The binder covered a stretch of β-sheet and the adjoining loops on an acetyltransferase, a surface of hydrophobic and aromatic side chains bordered by charged ones. It was a 78-residue minibinder that met the target mainly through its first and fifth helices. All structures and effects described here came from prediction rather than measurement, and real binding may differ.

Target sequence: MSGGVRSWEFKAHGAAGFASVVETDNELTLGMLRVRESQRMKGVGGRLLQRVCDYADKTGKPIYLYAVALGHGTTTLPLGLLIKFYERRGFIQRDDLDYCKMIRYPVNKEPTK

Starting binder sequence: SPLADMLVVTEFITVAMSEKGVDVDDLMRRAKAAQTVDEAKAVLRDAYKKLAANPHVWRALTGQQQMALRQAKKKFGV

The predicted pose of the binder on its target:
Amino acid sequence: MSGGVRSWEFKAHGAAGFASVVETDNELTLGMLRVRESQRMKGVGGRLLQRVCDYADKTGKPIYLYAVALGHGTTTLPLGLLIKFYERRGFIQRDDLDYCKMIRYPVNKEPTK
Amino acid sequence: SPLADMLVVTEFITVAMSEKGVDVDDLMRRAKAAQTVDEAKAVLRDAYKKLAANPHVWRALTGQQQMALRQAKKKFGV
């Protein structure tokens, strides 16, 4: 029996951008990470991604994403730079995933309270 | 999961079409309601069909985006 699937997003302040997420019981999949053109290169994308990562850590869920194919209108970075952007947040490529698919494992923060 | 992957590809296609003025309200509604692989696959198939009917949207995509969409189409059998 599969659990429910929910789609939601984090929005940056001032409508500067958003990160969309598809959440299941066991994982998150990052859909789009978009930043308004006038707000690019100001760290908005990194902050949005960090919020998704923080949520993943709180919920104990890995995050999957496709680094190259699904960023319509929100990134024009060469593939190598886009991969490095995600790697700085702990995303890695694995042999058993599609070549452009990455995964991030949650960081254990021990929410003992 | 294949379900989440198909929903993400659907989102990409619908956003690309919407930015070019194509009406995607029905597809977005169906994608948000989808709870099974079969439902997500049906929505994804219809998203590709609508994209094919709007070649100006396809032509605006980068070569990398076009290749990724072709690979996803094969992967999910749509």

Each design was made from, and compared with, the best one so far, called the parent. Changes always refer to binder residues.

## Design 1

Ser1→Asp/Leu7→Met reduced predicted binding. The N-terminal serine had made a backbone hydrogen bond to target Glu27, whereas aspartate placed a like charge nearby. In helix 1, methionine kept the contact with target Val22 and added target Val5. Repulsion was a plausible cause, although neither change was tested alone.

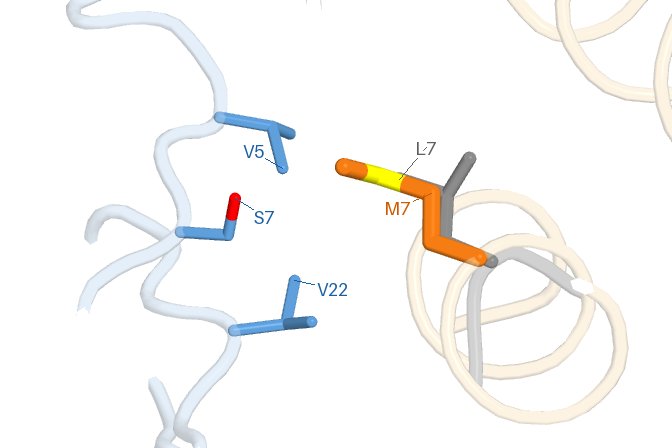
Leu7→Met near target Val5, Ser7 and Val22, with the old side chain gray, the new one orange and target residues blue. These views use one predicted model apiece and draw its polar contacts as dashes; only those that persist from model to model count as bonds in the text.

## Design 2

Val8→Ser gave a large predicted loss. Valine in helix 1 had rested against target Thr29 and Gly31, where the sheet probably needed nonpolar cover. The serine design could not be placed with confidence, leaving its contacts uncertain.

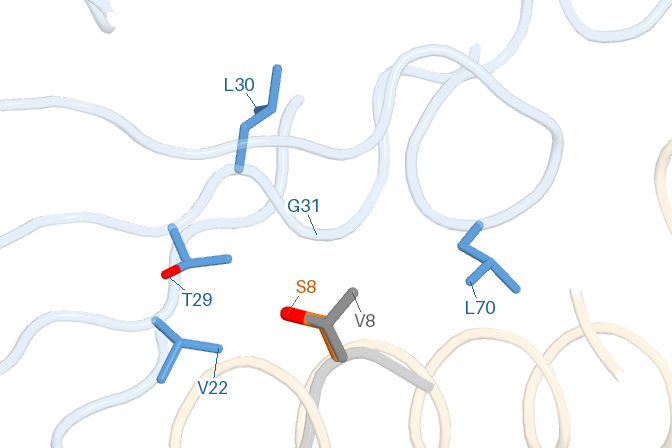
Val8→Ser with target Val22, Thr29, Gly31 and Leu70.

## Design 3

Ser1→Ile/Glu19→Met was predicted to bind more weakly. Isoleucine only grazed target Glu27, without the backbone hydrogen bond. In helix 1, methionine exchanged a salt bridge to target Arg34 for packing against target His72. Either lost polar interaction could have been responsible.

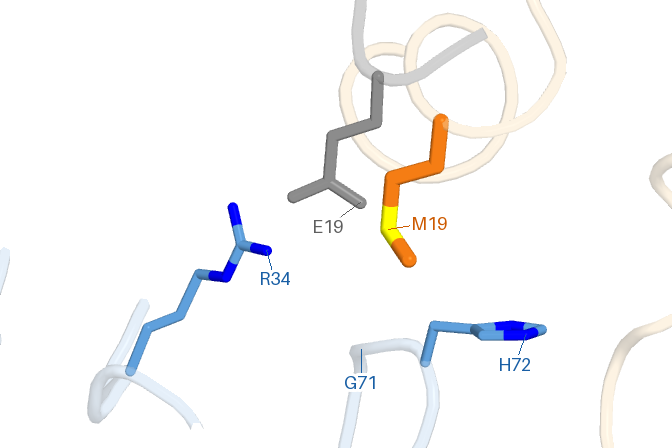
Glu19→Met with target Arg34, Gly71 and His72.

## Design 4

Glu19→Asp improved predicted binding, and this design became the parent. The shorter acid kept the salt bridge to target Arg34. Elsewhere, binder Val15 reached target Leu70, while binder Gln65 packed against target Val68 and hydrogen-bonded to the backbone of target Ala69. The shorter bridge may have seated the binder closer to this loop.

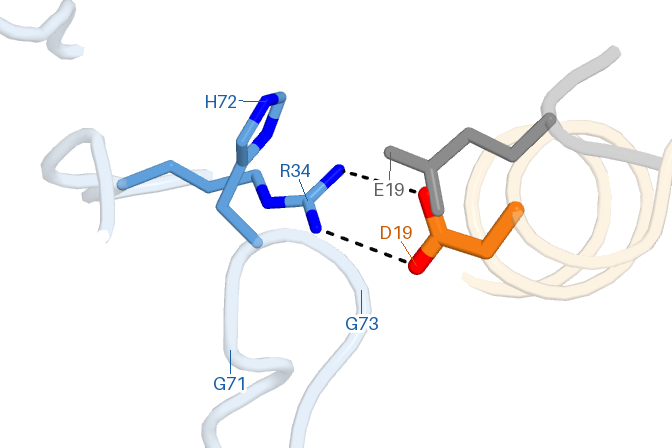
Glu19→Asp with target Arg34, Gly71, His72 and Gly73.

## Design 5

Leu61→Phe left predicted binding essentially unchanged, and the parent was retained. This loop leucine had only brushed target Leu70, and phenylalanine found no stable partner. The Val15 contact and Gln65 hydrogen bond just gained by the binder disappeared without evident cost.

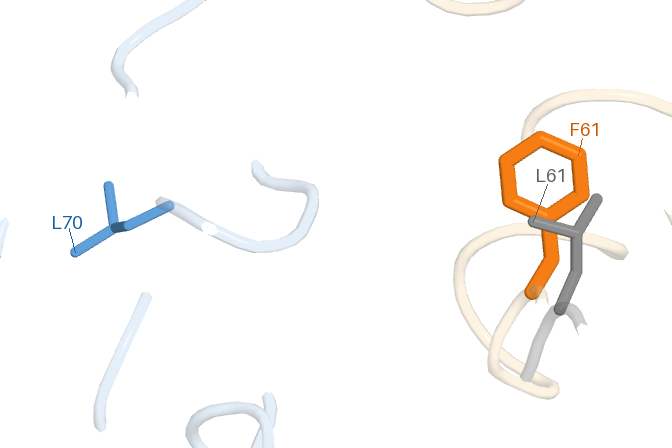
Leu61→Phe beside target Leu70.

## Design 6

Ser1→Tyr was predicted to be harmful. The ring lay against target Thr24 and Glu27, but the backbone hydrogen bond to the latter was gone, as with aspartate and isoleucine. Serine may have best allowed the terminus to form that bond.

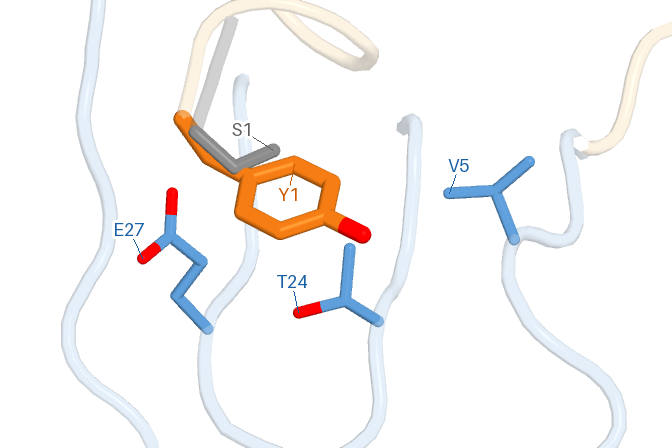
Ser1→Tyr with target Val5, Thr24 and Glu27.

## Design 7

Leu3→Trp/Glu11→Gln was expected to reduce affinity sharply. Both helix 1 positions kept their partners: tryptophan lay against target Val5, and glutamine still hydrogen-bonded to target Ser20 and touched target Met32. However, binder Gln35 lost its hydrogen bond to the target Val5 backbone. The bulky indole may have displaced it, or the missing charge may have mattered.

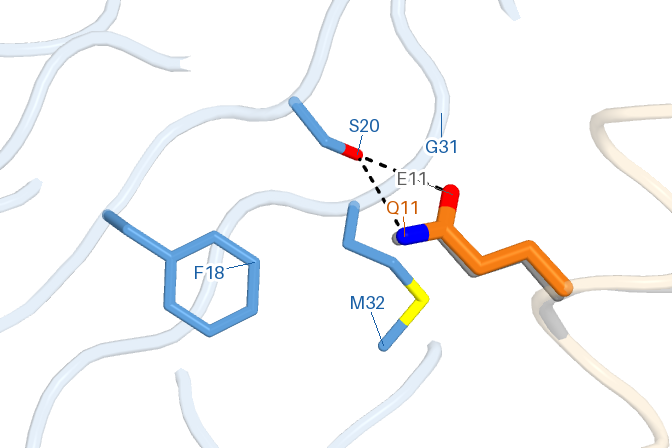
Glu11→Gln with target Phe18, Ser20, Gly31 and Met32.

## Design 8

Phe12→Met/Gln71→Phe resulted in a predicted loss. In helix 1, methionine kept contact with target Leu70 but traded target Val68 for Met32. In helix 5, phenylalanine failed to maintain the glutamine's packing against target Tyr99. Binder Val15, Gln64 and Gln65 also lost contacts, and the cost could not be assigned to either change.

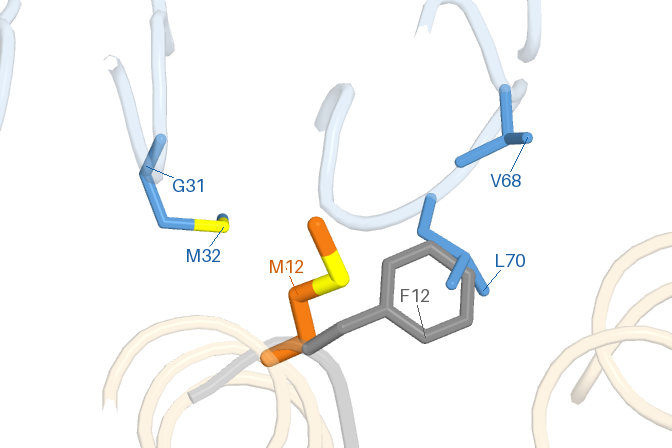
Phe12→Met with target Gly31, Met32, Val68 and Leu70.

## Design 9

With Glu11→Phe, predicted binding was greatly reduced. The ring lay against target Ser7 and Val22, giving up the hydrogen bond to target Ser20 and the contact with target Met32. New packing apparently could not replace the acid, which had also been absent from the glutamine design.

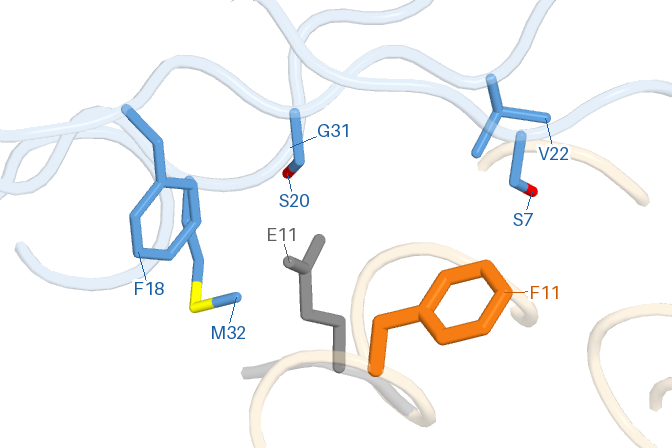
Glu11→Phe with target Ser7, Ser20, Val22 and Met32.

## Design 10

Ala4→Val/Asp5→Gly was predicted to bind much more weakly. Valine touched target Thr29 as well as Val22, while glycine removed a salt bridge to target Lys101. The binder shifted, with its Ser1, Leu7 and Val15 losing contacts. Crowding at position 4, the missing charge and glycine's tendency to loosen helices could each have contributed.

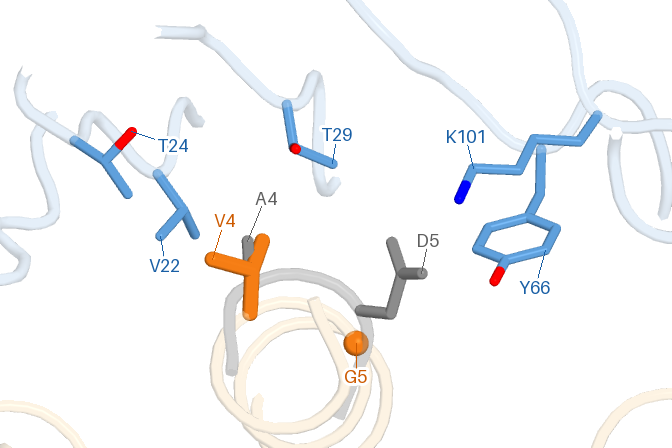
Ala4→Val/Asp5→Gly with target Val22, Thr29, Tyr66 and Lys101.

## Design 11

Gln71→Tyr was predicted to be harmless but brought no benefit, so it was not kept. Tyrosine packed against target Tyr99, as glutamine had. Contacts gained with target Tyr66 and Leu70 may have offset those lost by binder Val15, Gln64 and Gln65.

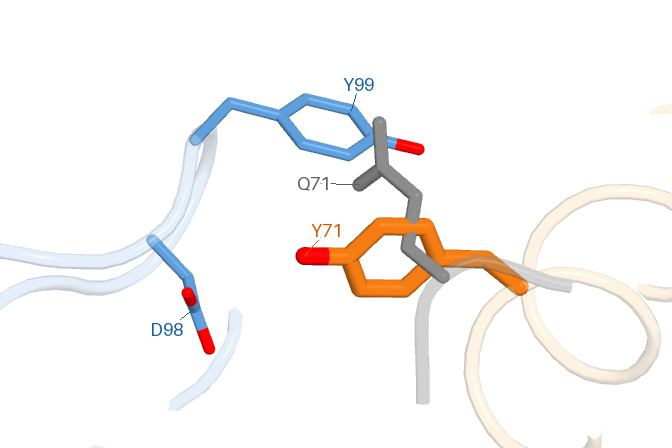
Gln71→Tyr with target Asp98 and Tyr99.

## Design 12

Lys20→His/Ala68→Leu produced a large predicted gain, and both changes passed into the new parent. In helix 5, alanine had scarcely reached target Val68, whereas leucine packed against target Tyr66, Val68 and Tyr99. Binder Val8 also gained contacts with target Val22 and Tyr66. Neither residue at binder position 20 engaged the target consistently. Filling the hydrophobic patch was therefore the likelier explanation, although leucine was not tested alone.

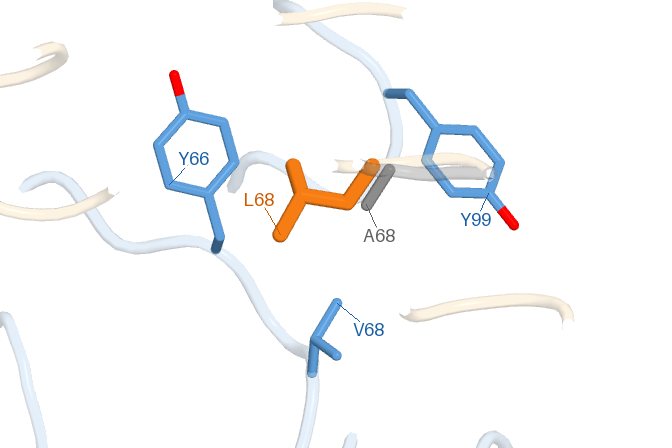
Ala68→Leu with target Tyr66, Val68 and Tyr99.

## Design 13

Val15→Thr/Gln65→Glu was expected to reduce affinity. In helix 1, threonine kept contact with target Arg34 but lost target Met32 and Leu70. In helix 5, glutamate moved its packing from target Val68 to Ala69 and Leu70, and its hydrogen bond from the Ala69 backbone to that of Leu70. Added polarity may have suited this hydrophobic region poorly.

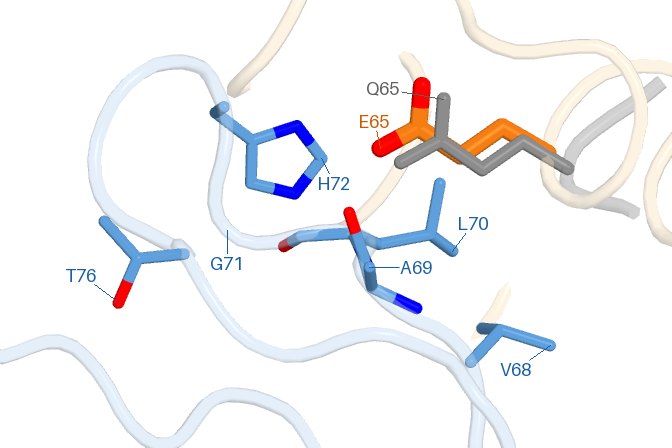
Gln65→Glu with target Val68, Ala69 and Leu70.

## Design 14

For Gln71→Leu, predicted binding was about the same, and the parent stood. Leucine packed against target Tyr99, which glutamine only skimmed in this parent. As with tyrosine, contact from this position seemed to add little.

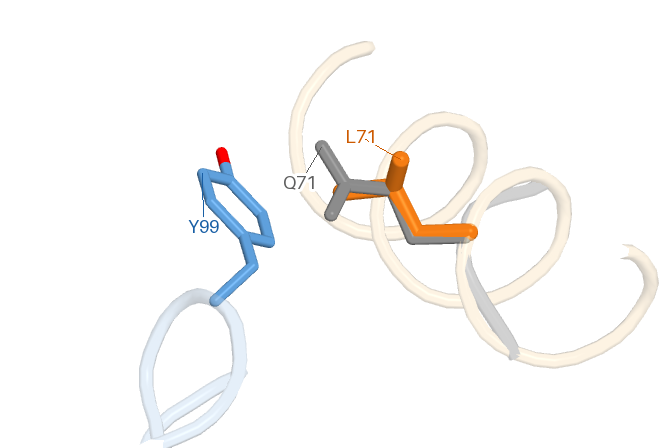
Gln71→Leu beside target Tyr99.

## Design 15

Asp5→Tyr caused a large predicted loss. Aspartate had formed a salt bridge with target Lys101, despite lying near the like-charged target Asp98. Tyrosine instead packed against target Tyr66, while binder Val8 lost contact with that ring and with target Val22. The change probably both removed a useful charge and disturbed neighboring packing.

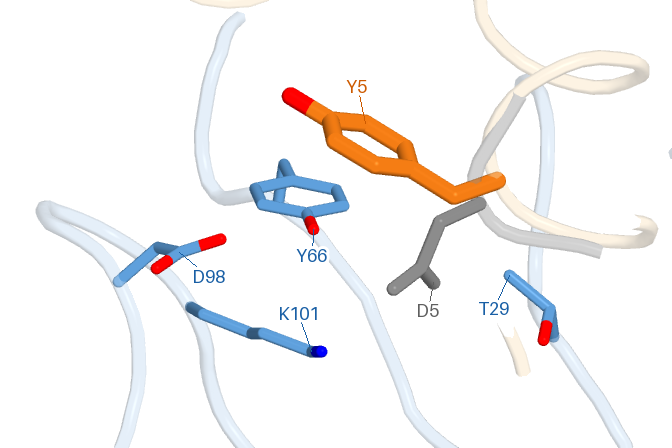
Asp5→Tyr with target Thr29, Tyr66, Asp98 and Lys101.

## Design 16

Asp5→Ser/Gln71→Tyr was predicted to be harmful. Serine replaced the salt bridge to target Lys101 with a hydrogen bond. Tyrosine hydrogen-bonded to target Asp98 and packed against it and target Tyr99. Because Gln71→Tyr alone had been neutral in an earlier parent, the lost charge was the likelier cause.

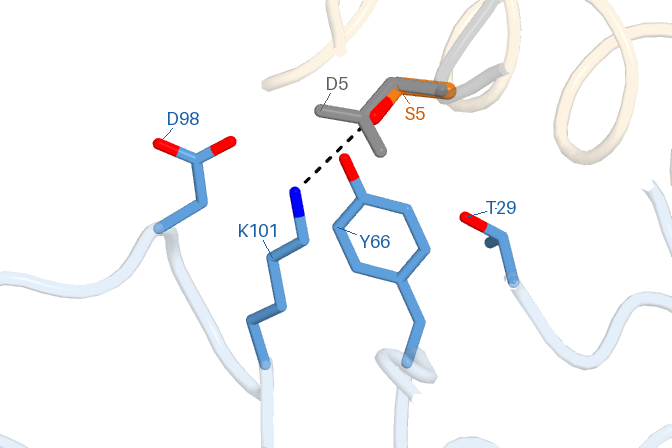
Asp5→Ser with target Thr29, Tyr66, Asp98 and Lys101.

## Design 17

Gln64→Ser/Met67→Val made no appreciable difference to predicted binding and was not carried forward. Serine barely reached target Leu79, against which glutamine had packed, while valine preserved the contact with target Tyr99. These helix 5 positions appeared to tolerate smaller side chains.

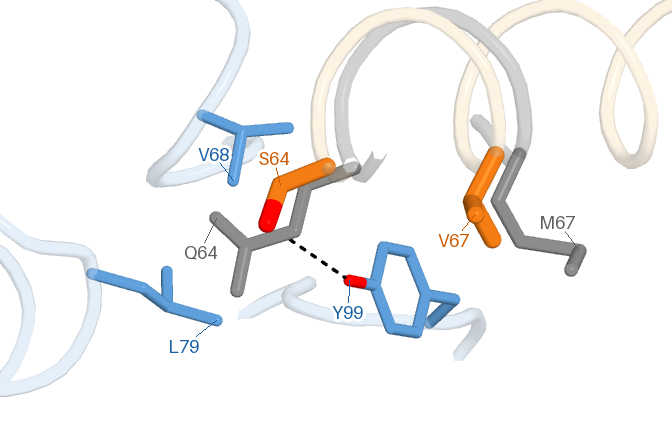
Gln64→Ser/Met67→Val with target Val68, Leu79 and Tyr99.

## Design 18

Phe12→Arg left predicted binding roughly unchanged, so the parent was kept. Phenylalanine had packed against target Val68 and Leu70, whereas arginine hydrogen-bonded to the backbone of target Tyr66 and Val68. These polar bonds may have compensated for the lost ring.

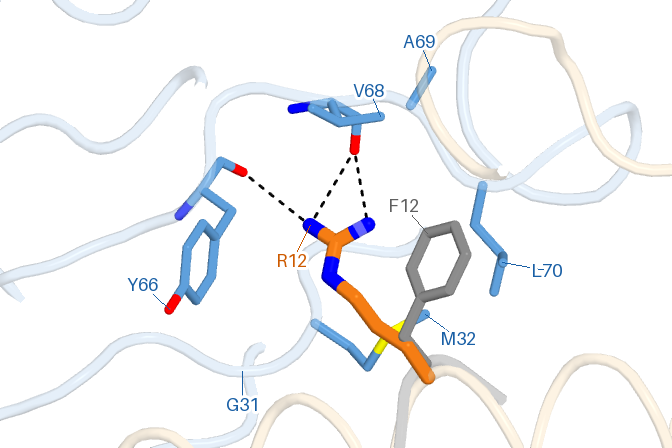
Phe12→Arg with target Tyr66, Val68 and Leu70.

## What the predictions favored

Design 12, carrying Glu19→Asp/Lys20→His/Ala68→Leu, was the best overall. It had a confidently modelled interface and was predicted to bind much more tightly than the starting binder.

Final binder sequence: SPLADMLVVTEFITVAMSDHGVDVDDLMRRAKAAQTVDEAKAVLRDAYKKLAANPHVWRALTGQQQMLLRQAKKKFGV

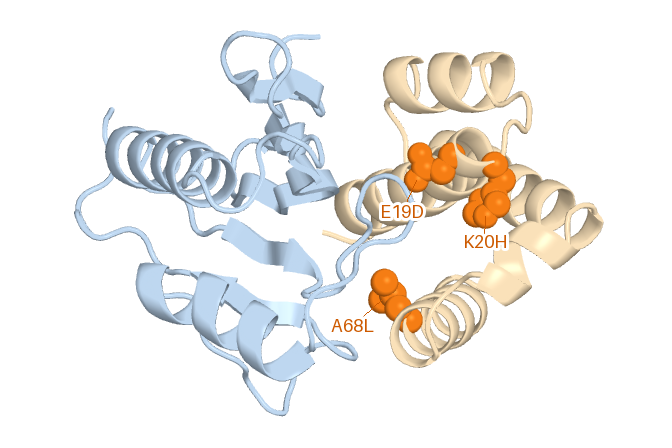
The final complex, with the target pale blue, the binder pale orange and side chains that differ from the start shown as orange spheres.

The predictions favored nonpolar side chains at the center of the interface: binder Val8 over target Thr29 and Gly31 and, on evidence from paired changes, binder Leu68 against target Tyr66, Val68 and Tyr99, and binder Val15 against target Met32 and Leu70. Around these, they favored acids, with binder Asp5 facing target Lys101, Glu11 facing target Ser20, and Asp19, in preference to glutamate, facing target Arg34. Serine was the preferred first residue, bonding through its backbone to target Glu27.

Binder positions 12, 61, 64, 67 and 71 accepted some substitutions without predicted benefit. The predictions argued against serine at position 8, larger residues at position 1 and removal of the three acids, especially for an aromatic ring at position 5 or 11.